Client: Which surface does this minibinder cover on the OmpA family protein from Croceimicrobium?

Target sequence: MLVFFEFDSHRIQTLEAQRLFEWLDDNGNRNAQLYVLEAHADNTGPTEYNDALKLKRAETVKDFLMRQGISGRKIVIRPESEIQEQTKPDFLYRRVRIILQ

Starting binder: MRRRLSRREYRRAMRLFFALLAVMTDEEFEEFMEAFVEWKAEKYGKPPGYDPTKEEIEEFLREKKGEEYLRAILDIEREALEEEEAQ

Predicted structure:
Amino acid sequence: MLVFFEFDSHRIQTLEAQRLFEWLDDNGNRNAQLYVLEAHADNTGPTEYNDALKLKRAETVKDFLMRQGISGRKIVIRPESEIQEQTKPDFLYRRVRIILQ
Amino acid sequence: MRRRLSRREYRRAMRLFFALLAVMTDEEFEEFMEAFVEWKAEKYGKPPGYDPTKEEIEEFLREKKGEEYLRAILDIEREALEEEEAQ
């Protein structure tokens, strides 16, 4: 599951929150053993602000999952592999990936 | 150097992308965006990393999916905006 964000924001947009809520109710996704949250970043320009923002986005997704009843002990935040060249619209890189284990 | 979009222009495009995500799987959206980037580069000669305008996205949707589909997506966008403003 990918959760997308607006520029310079860590707020989950209304339609995206609805999509994430529906995803949790589908295919047993609420009952996973572990939820790995990968924060995506463009590392072509090193900025401490961008690093902080991607972590805030992951924390916002974690907080959402916990409000839906997922134990915080089942949720892990980790950095994703970097993309060396940005070849797609910037919107596609403003995301948190949820991986079930 | 290509001009980056204003915040207003950017936000208009993003609302349309969120409306598409409401009716697409992640895989469908990624495929759509890959096709859009190639179409935009072929048609306008713009580099792939250039942020799109809402008008560019609408044109691609109209061409690939048709006017009726575009209208349905715009309705979803409008309804979501009205709900946010009512909060």

Consultant: It covers the target's first strand, the following loop and helix, and a stretch near the C-terminus. Every structure and binding effect here is inferred by computation, not measured. Each variant is compared with the template, the best design so far.

Client: What does F to M at position 29, in binder helix 2, do?

Consultant: The starting design has no reliable placement, so F29's contacts are unknown. The ranking is essentially unchanged, and the placement stays uncertain.

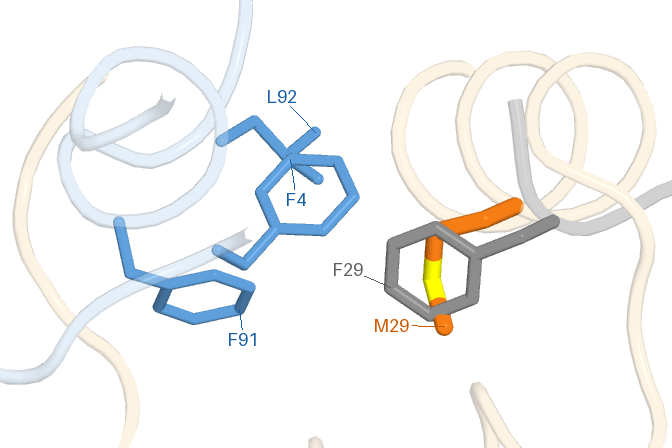
F to M at position 29, with the old side chain gray, the new orange, and target F4, F91 and L92 blue. Only one of the repeated predictions is pictured each time, with dashes for its possible hydrogen bonds; the text goes by what most predictions agree on, which may be fewer bonds.

Client: And D to N at position 51, in a loop?

Consultant: D51's contacts are also unknown. This variant ranks better and becomes the template. N51 hydrogen-bonds to target D90's backbone and side chain, so removing the charge probably turns repulsion into pairing.

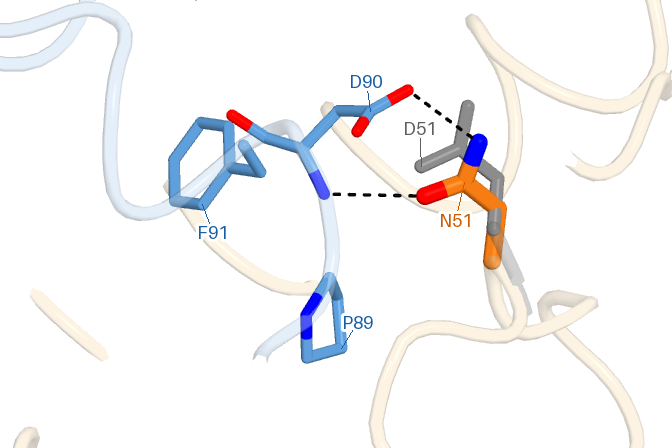
D to N at position 51, with target P89, D90 and F91.

Client: What about D to E at position 26, in helix 2?

Consultant: D26 touches target M1 and L2, hydrogen-bonds to L2's backbone and salt-bridges R19. The predicted effect is neutral, so the template stays. E26 keeps all but the salt bridge, which seems dispensable.

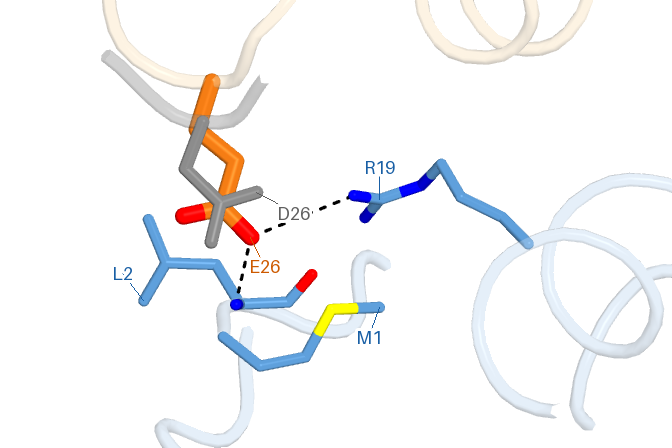
D to E at position 26, with target M1, L2 and R19.

Client: F to Y at position 18, with E to D at position 84?

Consultant: F18, in helix 1, nestles among target F4, F5, Q13, E16 and F91; E84, in helix 4, hydrogen-bonds to target T14. The pair ranks far worse, with no dependable placement. Either a buried hydroxyl or a shortened acid could be responsible.

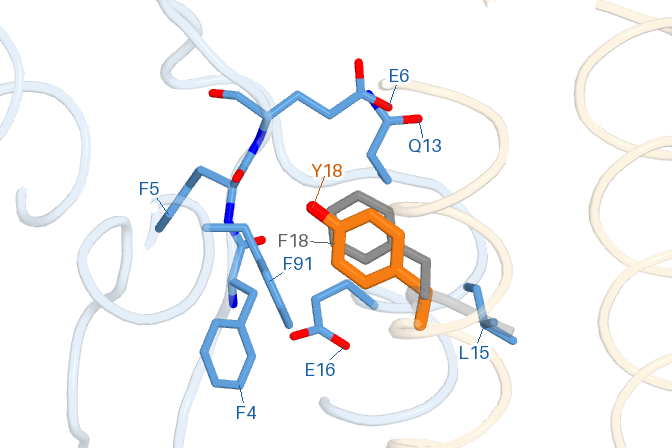
F to Y at position 18, with target F4, Q13, E16 and F91.

Client: I to M at position 76, with E to L at position 84?

Consultant: From helix 4, I76 rests on target L15 and E84 on T14. The predicted effect is strongly negative. No trustworthy arrangement emerges; losing the T14 hydrogen bond may matter, but neither substitution is isolated.

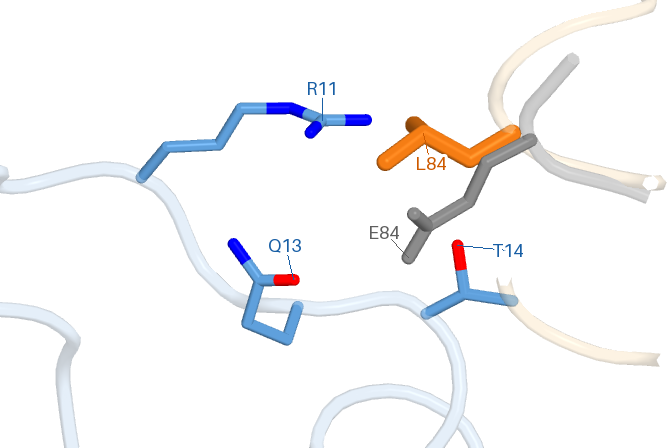
E to L at position 84, with target R11, Q13 and T14.

Client: How does F to N at position 29 fare?

Consultant: F29 lies against target F4, F91 and L92. The variant ranks worse and cannot be placed reliably. A small polar amide probably suits this hydrophobic patch poorly.

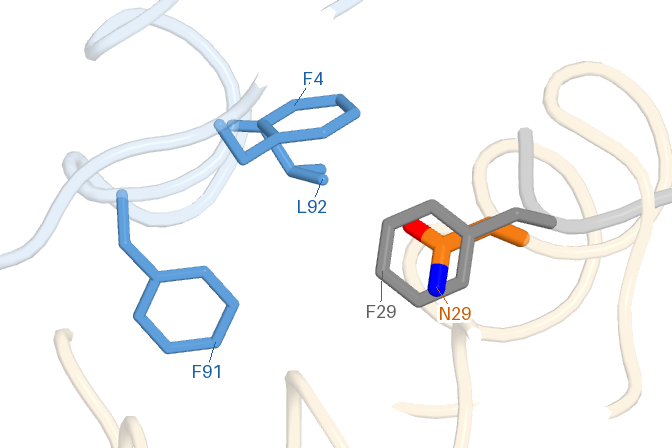
F to N at position 29, with target F4, F91 and L92.

Client: M to D at position 14, with G to N at position 49?

Consultant: M14, in helix 1, touches target F91; loop residue G49 shares a backbone hydrogen bond with target T87. This ranks far better, and both substitutions enter the template. D14 touches target E6 and F91, hydrogen-bonds to F7's backbone and salt-bridges R94. N49 meets target T87 and K88, while binder R7 gains target F7 and D8. Charge pairing plausibly helps, though the credit cannot be divided.

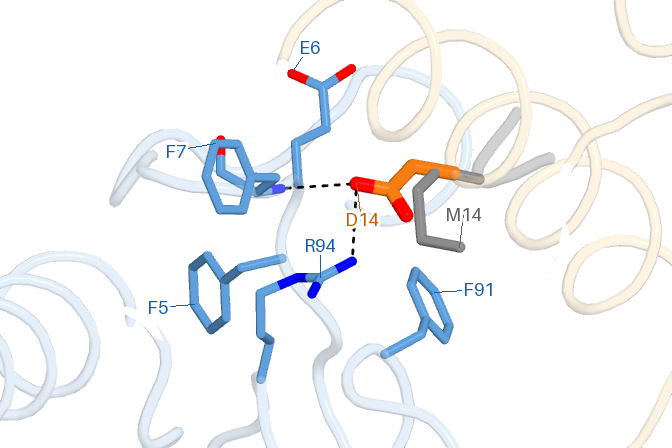
M to D at position 14, with target E6, F7, F91 and R94.

Client: F to Y at position 18, with E to A at position 30?

Consultant: F18's pocket now includes target E6; E30, in helix 2, grazes target L2 and R95. The predicted effect is negative. Y18 hydrogen-bonds to the backbone of target F4 and E6, and A30 brushes L92. Those bonds may not repay burying a hydroxyl, though A30 could contribute.

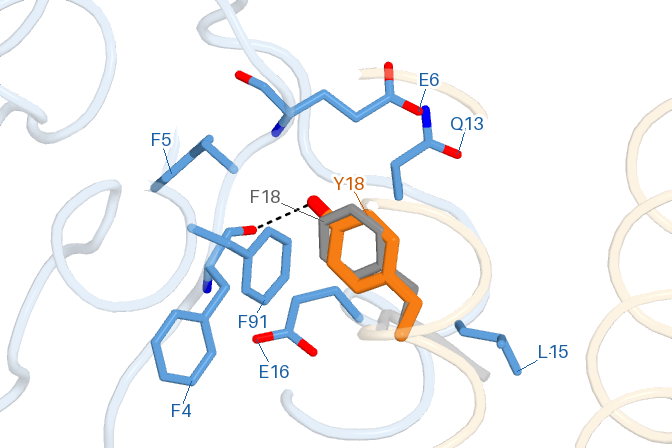
F to Y at position 18, with target F4, E6 and F91.

Client: And D to I at position 14?

Consultant: D14 engages target E6, F7, F91 and R94. The variant ranks far worse. I14 still touches E6 and F91 but loses the salt bridge and hydrogen bond, and binder R7 releases target F7 and D8. The carboxylate apparently supports a wider network.

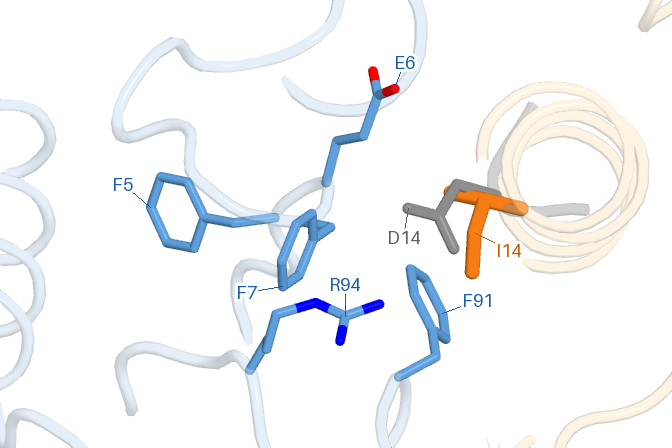
D to I at position 14, with target E6, F7, F91 and R94.

Client: D to R at position 14, with N to D at position 49?

Consultant: D14 pairs with target R94, and N49 leans on T87 and K88. A large negative effect is predicted, with no credible placement. Arginine may repel R94, although D49 could share the blame.

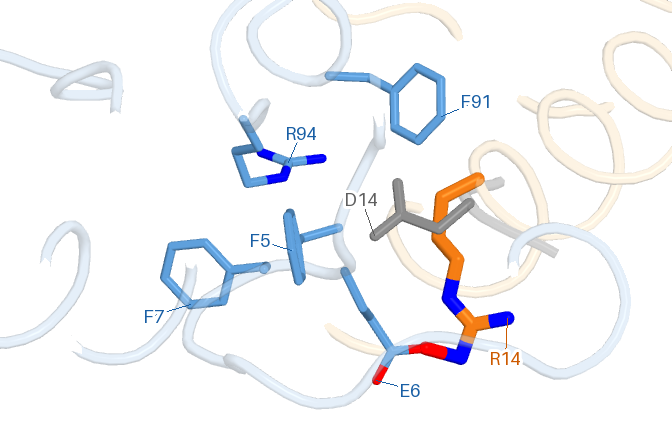
D to R at position 14, with target F7, F91 and R94.

Client: F to R at position 18, with N to D at position 49?

Consultant: F18 fills the pocket by target F4 and F91; N49 meets T87 and K88. Together the substitutions rank far worse. R18 retains only target Q13, and D49 has no lasting partner. The partly aromatic pocket probably disfavors this charge, but either loss may count.

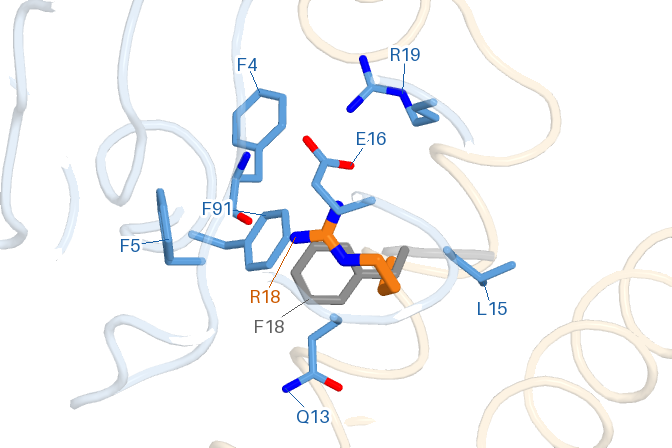
F to R at position 18, with target F4, Q13 and F91.

Client: What about P to Y at position 52, in the loop?

Consultant: P52 only grazes target P89. The predicted effect is strongly negative. Y52 contacts target P89, D90 and F91 and hydrogen-bonds to R94, yet binder R2 loses target N43 and D90, and binder N49 loses T87. The contacts leave the drop's size unexplained; proline may help shape the loop.

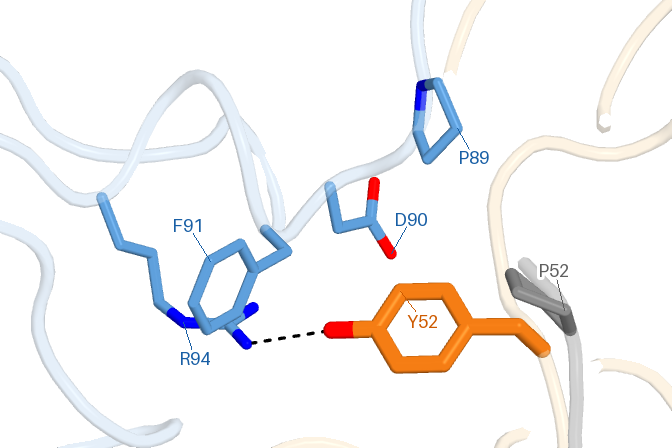
P to Y at position 52, with target P89, D90, F91 and R94.

Client: And D to E at position 26 on the current template?

Consultant: D26 holds target L2 and salt-bridges R19. This variant ranks better and becomes the template. E26 keeps the L2 backbone bond, loses R19 and adds target M1. Its extra reach may help here because this template, unlike the earlier one, lacks the M1 contact.

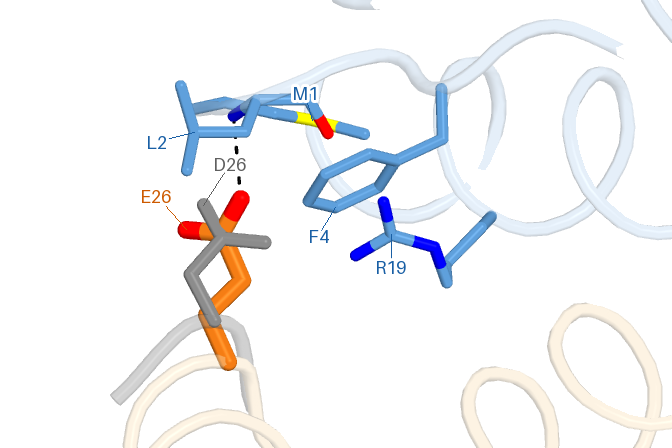
D to E at position 26, with target M1, L2 and R19.

Client: F to L at position 18, with E to D at position 34?

Consultant: F18 occupies its pocket; E34, in helix 2, skims target K88. The ranking hardly moves, so neither is kept. L18 retains target F4, Q13, E16 and F91, while D34 salt-bridges K88. Leucine may suffice, or the bridge may offset lost packing.

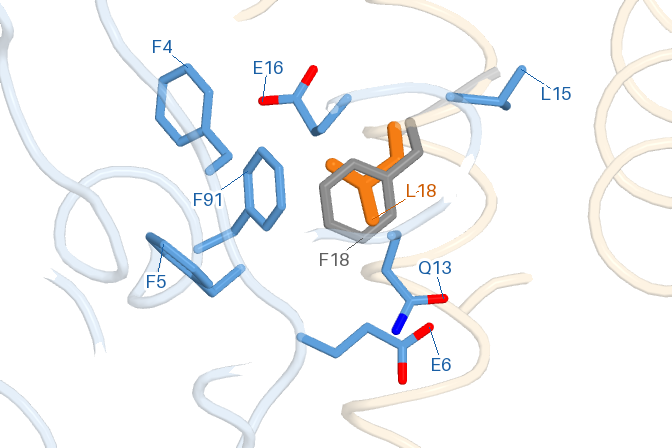
F to L at position 18, with target F4, Q13, E16 and F91.

Client: A to G at position 80, in helix 4?

Consultant: A80 sits against target L15. The predicted effect is neutral, and the template stands. G80 just brushes target T14 and L15, suggesting the methyl group contributes little.

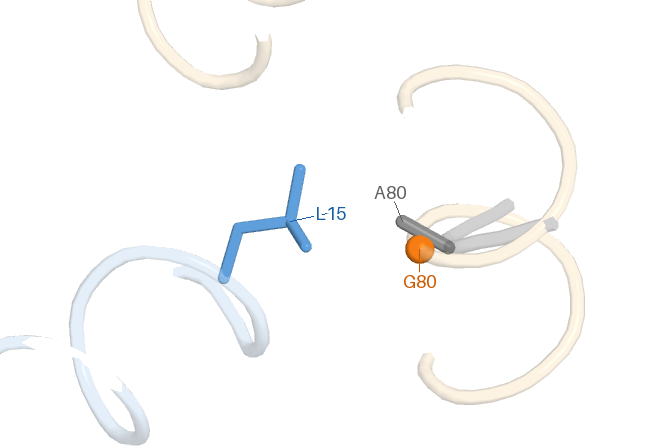
A to G at position 80, with target L15.

Client: A to K at position 22, in helix 1?

Consultant: A22 also touches target L15. The variant ranks level with the template and is not kept. K22 retains L15 and salt-bridges target E22, while binder R11 loses its bridge to target E6. Other polar contacts form too, but competition from water may limit their value.

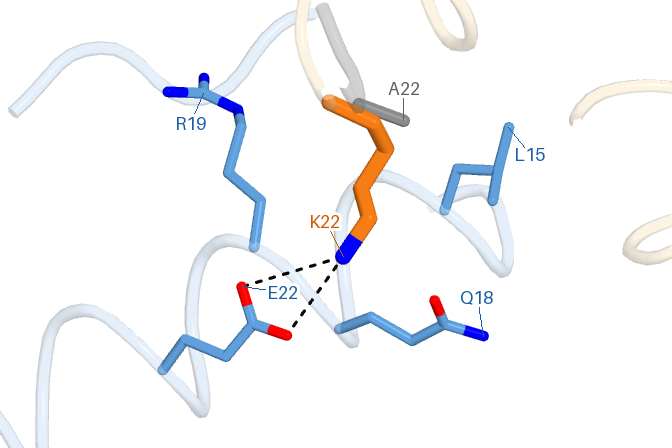
A to K at position 22, with target L15, Q18, R19 and E22.

Client: A to F at position 19, in helix 1?

Consultant: A19 scarcely reaches target L15. This ranks far worse, leaving no reliable placement. The bulky ring may crowd L15 or the binder's own helices.

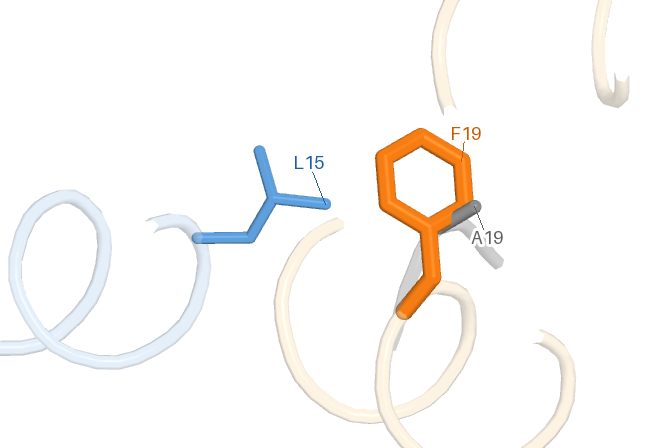
A to F at position 19, laid onto the template's pose, with target L15.

Client: Which design ranks best overall?

Consultant: The one carrying D14, E26, N49 and N51, which ranks far better than the start and has a confidently predicted interface.

Final binder: MRRRLSRREYRRADRLFFALLAVMTEEEFEEFMEAFVEWKAEKYGKPPNYNPTKEEIEEFLREKKGEEYLRAILDIEREALEEEEAQ

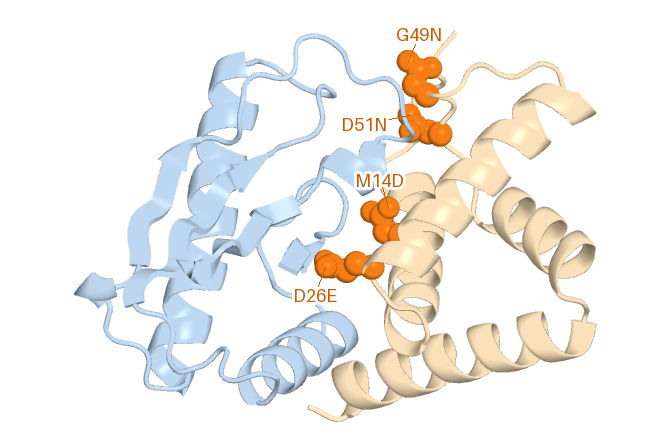
The final complex, with the target pale blue, the binder pale orange and side chains differing from the start as orange spheres.

Client: What does this target want from a binder?

Consultant: The predictions favor hydrophobic side chains at binder positions 18 and 29, against the target patch of F4, F91 and L92. Phenylalanine serves at both, and leucine may do at 18. Around them, they favor aspartate at 14 facing target R94, a neutral amide at 51 beside target D90, and, in this background, glutamate at 26 along target M1 and L2. Binder N49 and E84 belong to the best design, though their separate contributions are unresolved.

They disfavor isoleucine at 14, asparagine at 29 and large aromatics at 19 or 52. Paired substitutions also caution against arginine at 14 and tyrosine or arginine at 18. Extra contacts alone do not ensure better predicted binding.